# Side-chain requirements of a minibinder against a Kwoniella HPt domain protein

The binding site on the HPt domain-containing protein from Kwoniella poses a mixed chemical problem. Its helices expose nonpolar side chains and glycines, which offer surfaces for close packing, while acidic residues line the border. A binder must cover the nonpolar surface without leaving those carboxylates short of water or polar partners. All structures and binding effects described here are computed, and none is measured.

Target sequence: MSDTRDQKSLSTSPAKKVDDKPAASSSSAAAASEASETKQDPVVADVKKDDEKPELEEDVIDMETFQQIMDMDEEDEGEDEDGEKHAFSKGIVWGYFEQAEATFGDMEAAIVAEDLAKLSSLGHFLKGSSAALGIIKVQASCEKMQHYGNLRDEEAGVSLEAPEALKRIKDLLSACKKDYEVAKTWMENLYEEDN

Starting minibinder sequence: GSSSSSRAARAERKAEVRKLFVKFKEAIDARLDEREEAGDYDITKEEIVDQFMPEFEDELAQYMPPDEARRTARKFRRFMLLN

The 83-residue binder initially engages through helices 1 and 3. Its Phe21, Phe76 and Phe79 gather around target Ile92, while its arginines and lysines reach the acidic border. Each mutant is made from, and compared with, the best design so far, called the reference.

(1) The V22Q mutant is predicted to bind worse than the starting design. In helix 1, binder Val22 rests against target Gly95 and Gln99. Glutamine keeps both contacts, reaches target Glu98 and adds a backbone hydrogen bond to Gln99 as the pose shifts. These added contacts do not explain the loss.

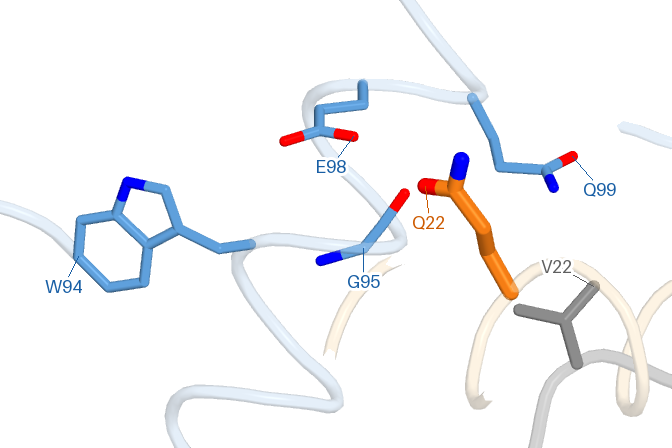
V22Q beside target Trp94, Gly95, Glu98 and Gln99, with the old side chain gray, the new one orange and target residues blue. Dashes in these pictures mark polar contacts in a single prediction; the description keeps to bonds found in a majority of the models.

(2) As a result of D33T, E37K and R71Y, predicted affinity decreases. Binder residue 33 moves from target Lys17 to hydrogen-bond with His124, and binder Lys37 finds no lasting partner. In helix 3, Tyr71 trades a salt bridge with target Asp76 for packing there and hydrogen bonds to Glu75. The lost charge pair may contribute, but no edit is isolated.

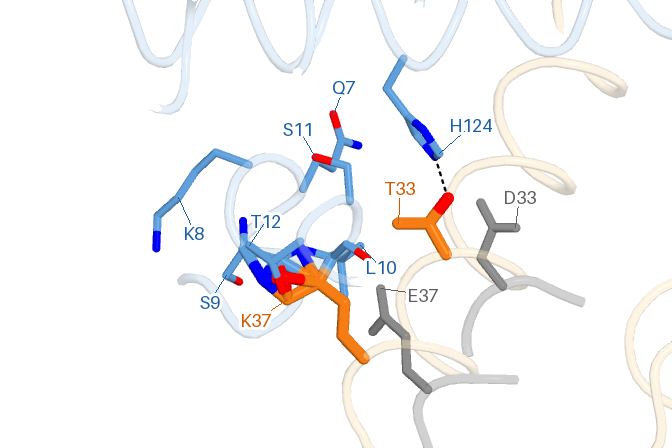
D33T and E37K with target Gln7 through Thr12 and His124.

(3) In terms of predicted binding, F21Y is an improvement, and it becomes the reference. The helix 1 ring still lies against target Phe88, Gly91 and Ile92, while a shifted pose brings binder Asp33 against target His124. Tyrosine preserves the aromatic packing, but its hydroxyl has no evident partner, so the source of the gain is uncertain.

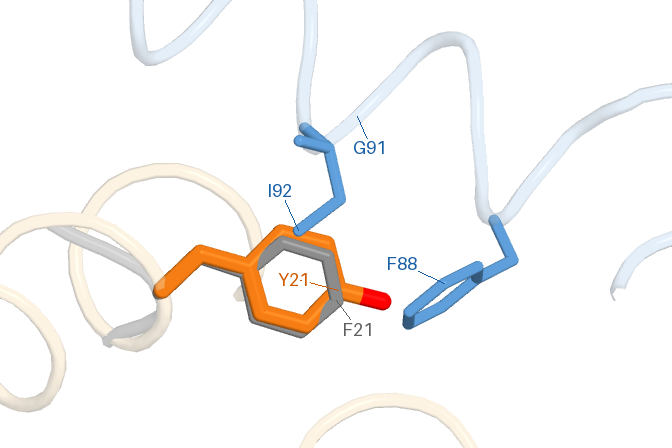
F21Y with target Phe88, Gly91 and Ile92, the old binder superimposed on the new pose.

(4) The E36A, R71Q, K75P mutant is predicted to bind far worse, and no reliable complex emerges. In the reference, binder Glu36 and Arg71 make little contact, whereas Lys75 lies across target Met72 and Phe88 and pairs with Asp76. Proline removes that charge and may distort helix 3, making it the likeliest cause.

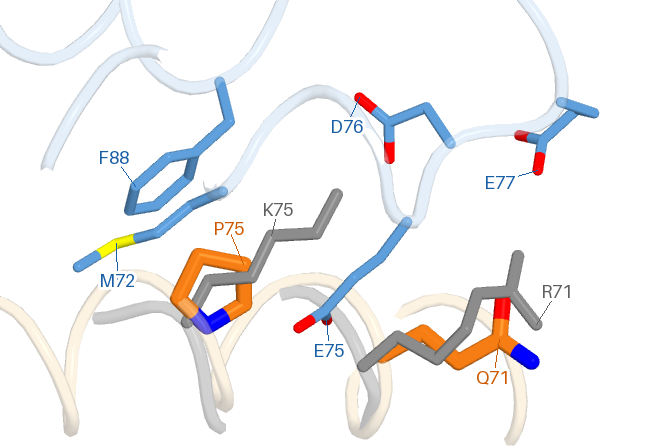
K75P and R71Q, placed in the earlier pose, near target Met72, Asp76, Glu77 and Phe88.

(5) With R10H, K25N and E36R, all in helix 1, modelled affinity decreases. Binder Arg10 forms salt bridges with target loop residues Glu81 and Asp82, whereas the shorter, mostly neutral histidine only touches Asp82. Binder positions 25 and 36 make little contact before or after, which points tentatively to the lost charge pairs.

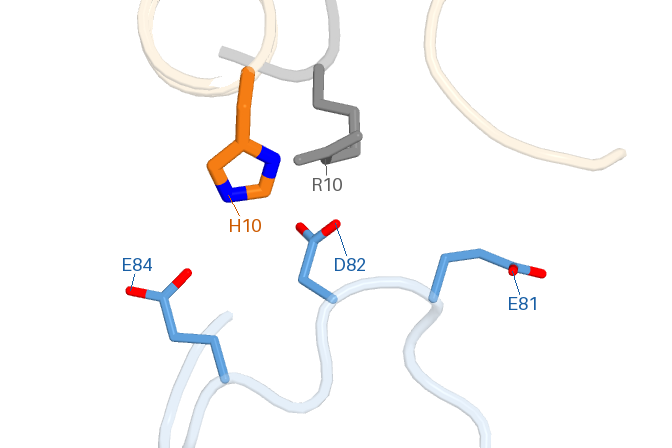
R10H near target Glu81, Asp82 and Glu84.

(6) The combination of R10M, E36A and L82I is a predicted step backward. Binder Met10 loses hold of the acidic loop, Ala36 stays out of contact, and Ile82 meets target Gln68 and Met72 as leucine does. Removing the charge at binder position 10 is again a plausible cost in this reference.

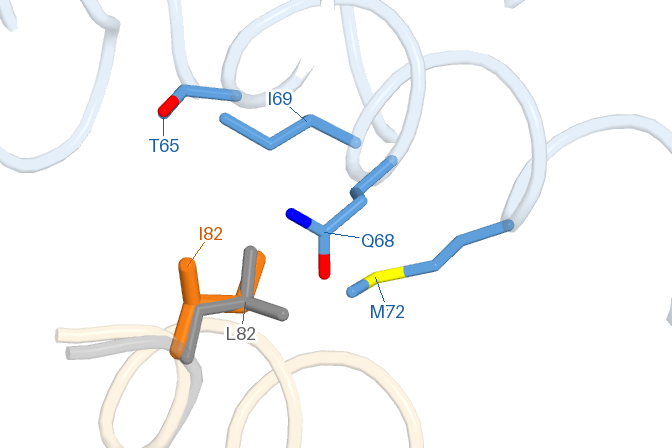
L82I beside target Thr65, Gln68, Ile69 and Met72.

(7) The V22Q mutant, now built on F21Y, is expected to bind worse. Glutamine touches target Gly95 and Gln99, as valine does, but makes no hydrogen bond to the target. The shifted pose also puts binder Glu68 near target Asp80. An unpaired amide and charge repulsion could both contribute.

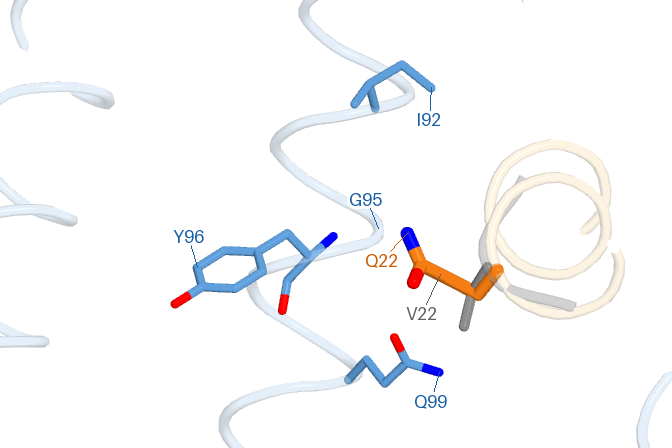
V22Q with target Ile92, Gly95, Tyr96 and Gln99, the old binder superimposed on the new pose.

(8) As a result of R18I, R71K and K75M, predicted affinity falls sharply, and the binder cannot be placed with confidence. In the reference, binder Arg18 covers target Trp94 and Gly95 and pairs with Glu98, while binder Lys75 pairs with target Asp76. Nonpolar replacements can keep neither salt bridge, which probably matters more than the conservative edit at position 71.

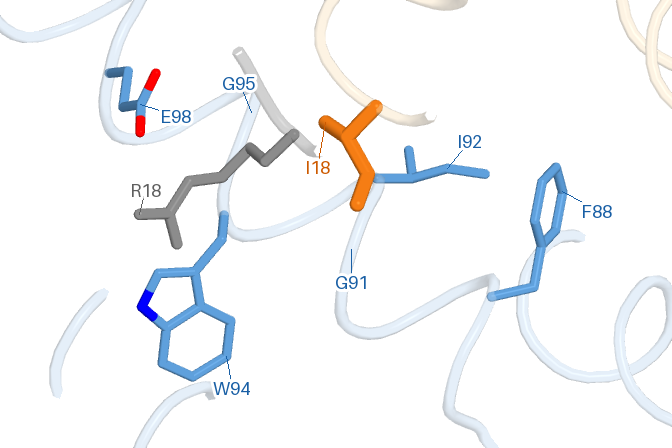
R18I with target Phe88, Gly91, Ile92, Trp94, Gly95 and Glu98.

(9) Together, V22Q, D29F and E36N are a predicted improvement, and all three are carried into the reference. Binder Phe29 covers target Phe125, Gly128 and Ser129, where aspartate has no stable contact, while binder Asn36 only grazes target Thr4. In the shifted pose, binder Gln22 hydrogen-bonds with target Gly95, Glu98 and Gln99, and binder Lys25 with target Gln99 and Ser129, although salt bridges to target Asp82 disappear. Because V22Q alone is twice unfavorable, the new aromatic packing may supply the gain or position the glutamine productively.

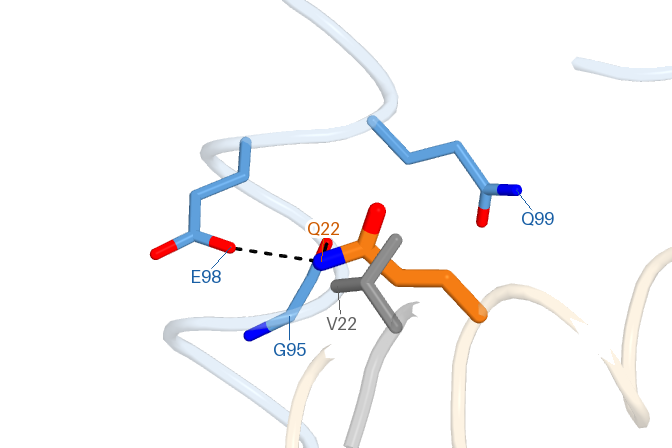
V22Q beside target Gly95, Glu98 and Gln99.

(10) The D33P mutant is predicted to bind worse. Binder Asp33 touches and hydrogen-bonds with target His124, and proline does neither. Proline also lacks the amide hydrogen that a helix uses, so disturbance of helix 1 may matter more than the lost contact.

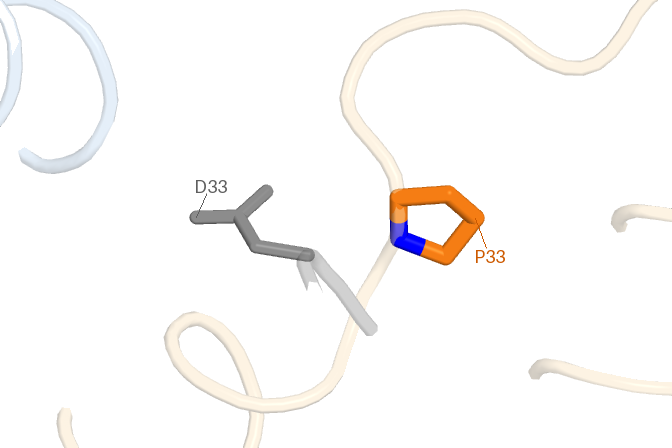
D33P, with the old binder superimposed on the new pose and no target residue near enough to draw.

(11) As a result of K75R, computed affinity drops steeply. Arginine retains the salt bridge to target Asp76 and contact with Phe88, but loses lysine's packing against target Met72 and the hydrogen bond to its backbone. Charge alone therefore seems insufficient, and the broad guanidinium group may fit poorly where a compact amine sits.

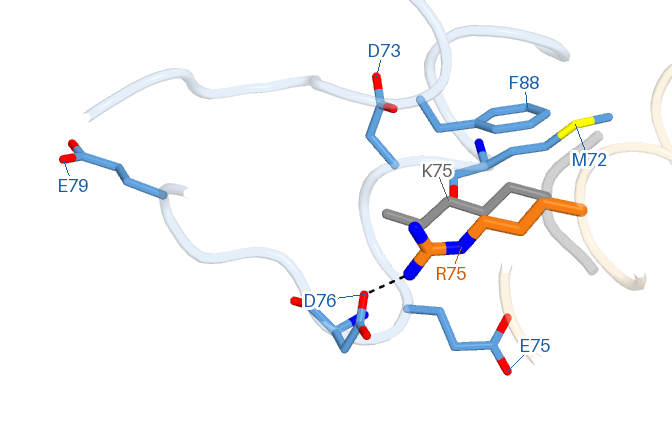
K75R among target Met72, Glu75, Asp76 and Phe88.

(12) In terms of predicted binding, R18Y with K25H and F29Y is a large step backward. Binder Tyr18 still touches target Gly91 and Trp94 but cannot form the Glu98 salt bridge. Binder His25 loses the hydrogen bonds to target Gln99 and Ser129, and binder Tyr29 leaves the patch around target Phe125. Helix 1 thus loosens in several places, and the blame cannot be apportioned.

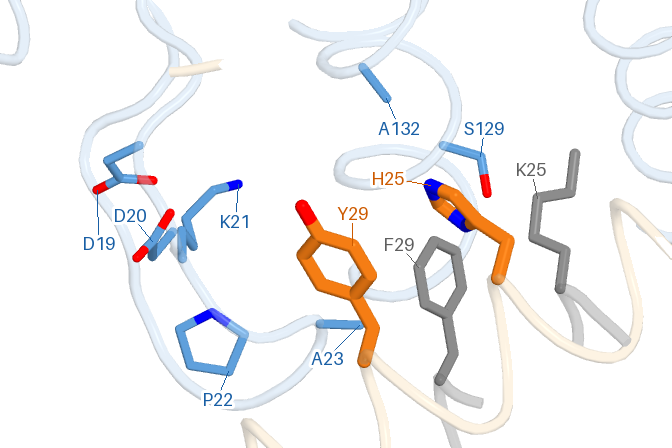
F29Y and K25H with target Asp19 through Ala23, Ser129 and Ala132.

(13) The R18Q, K25L, R78E mutant is expected to bind much worse. Binder Gln18 keeps only target Gly91, and binder Leu25 cannot reproduce lysine's hydrogen bonds. In helix 3, Glu78 puts a negative charge beside target Glu75, the former partner of arginine. Each edit removes positive charge facing an acidic target, a plausible shared cause.

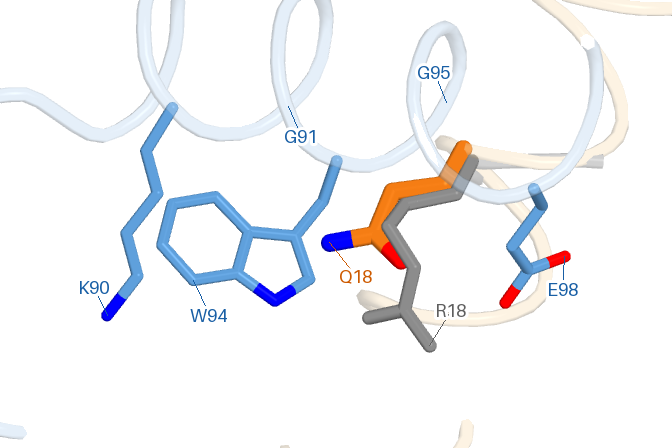
R18Q near target Gly91, Trp94, Gly95 and Glu98.

(14) With K14H, E26Y and D33Q, predicted affinity holds, and the reference is unchanged. Binder His14 and Gln33 only brush target Glu84 and His124, giving up a salt bridge and a hydrogen bond respectively. Binder Tyr26 meets target Phe125 as glutamate does. These peripheral polar contacts appear dispensable, although the edits could offset one another.

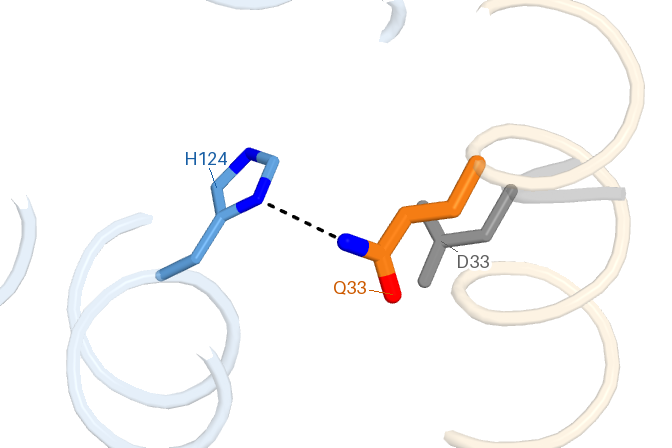
D33Q beside target His124.

(15) The combination of N36Q, R71Q and F79M is a large predicted setback. Binder Phe79 sits among target Ile69, Met72, Phe88, Ile92, Ala132 and Leu133, of which methionine reaches only the isoleucines. Binder Gln71 also loses the salt bridge to target Asp76, while position 36 remains marginal. Poorer filling of the nonpolar pocket is a likely contributor, though it is not tested alone.

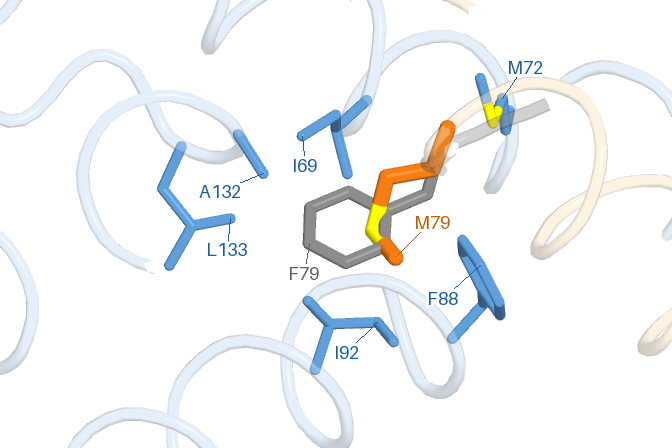
F79M among target Ile69, Met72, Phe88, Ile92, Ala132 and Leu133.

(16) The K14Y, R18N, Y21W mutant is predicted to bind far worse and has no dependable bound arrangement. The first two edits remove the charges that pair with target Glu84 and Glu98. Tryptophan may also be too bulky where binder Tyr21 approaches target Gly91, but these effects cannot be separated.

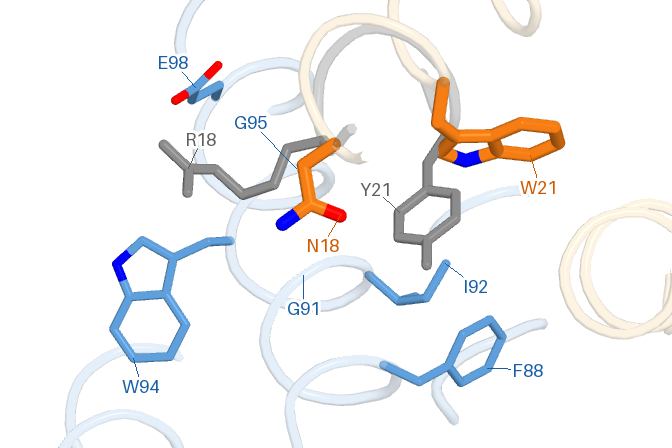
R18N and Y21W with target Phe88, Gly91, Ile92, Trp94 and Glu98.

(17) After Y41Q, modelled affinity stays about the same, and the reference is retained. Neither side chain at this binder loop position makes lasting contact with the target, which is consistent with the neutral result despite a shift in pose.

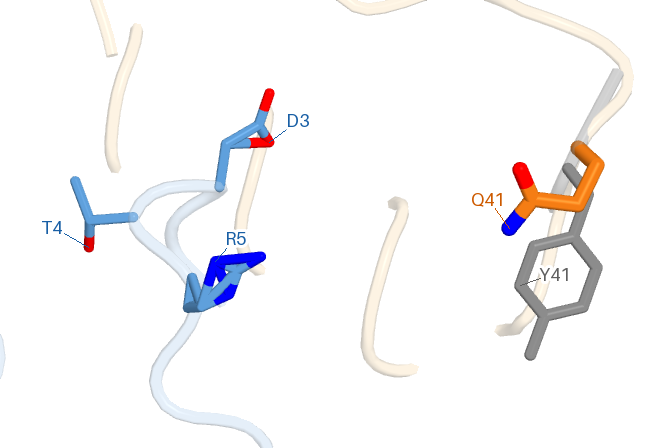
Y41Q with target Asp3, Thr4 and Arg5.

(18) In terms of predicted binding, N83V is a step backward. The binder's terminal Asn83 hydrogen-bonds to the backbone of target Ala131, whereas valine simply rests against Ala132. As the pose shifts, binder Gln22 and Lys75 also lose hydrogen bonds to the target backbone, suggesting that the terminal amide helps align the interface.

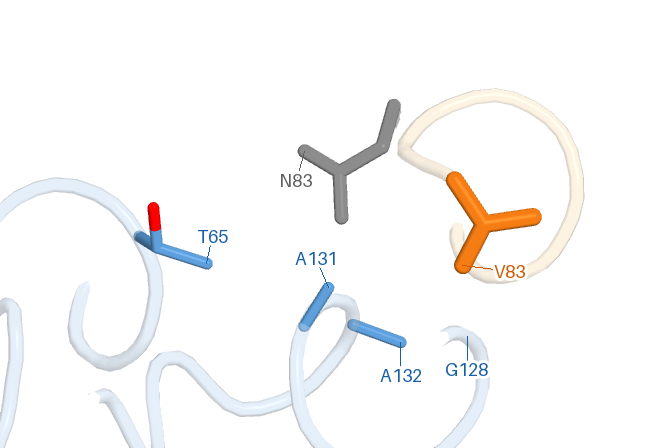
N83V near target Thr65, Gly128, Ala131 and Ala132.

The best design overall is mutant 9, which carries F21Y, V22Q, D29F and E36N. It is predicted to bind far better than the starting design, and its interface is modelled with confidence.

Final sequence: GSSSSSRAARAERKAEVRKLYQKFKEAIFARLDERNEAGDYDITKEEIVDQFMPEFEDELAQYMPPDEARRTARKFRRFMLLN

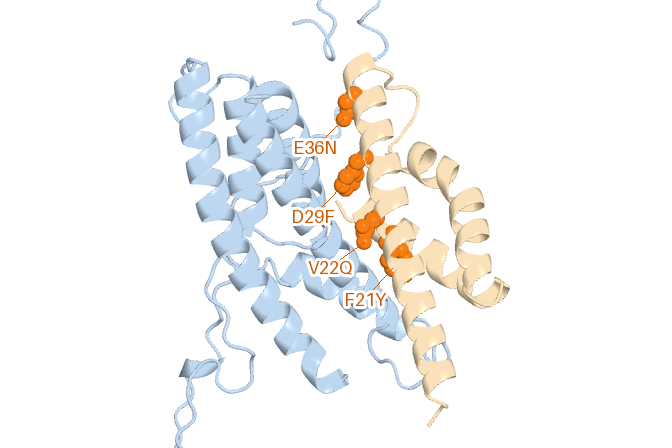
The final complex, with the target pale blue, the binder pale orange and side chains that differ from the start as orange spheres.

The predictions favor an aromatic core, with binder Tyr21 and Phe76 against target Phe88 and Ile92, and binder Phe79 filling the adjoining nonpolar pocket. Binder Phe29 extends this packing to target Phe125. Binder Gln22 is favored only alongside Phe29 and Asn36, in a pose where it and Lys25 hydrogen-bond to the target.

Around the core, the predictions favor basic side chains of suitable shape: binder Arg18 for target Glu98, binder Lys75 for target Asp76 and the Met72 backbone, and, less certainly, binder Arg71 and Arg78 for target Asp76 and Glu75. Asparagine is preferred to valine at binder position 83, while positions 14, 26 and 41 appear tolerant. The changes to avoid are proline in the contacting helices, removal or reversal of the central positive charges, and seemingly conservative swaps, such as K75R, that keep the charge but lose the fit.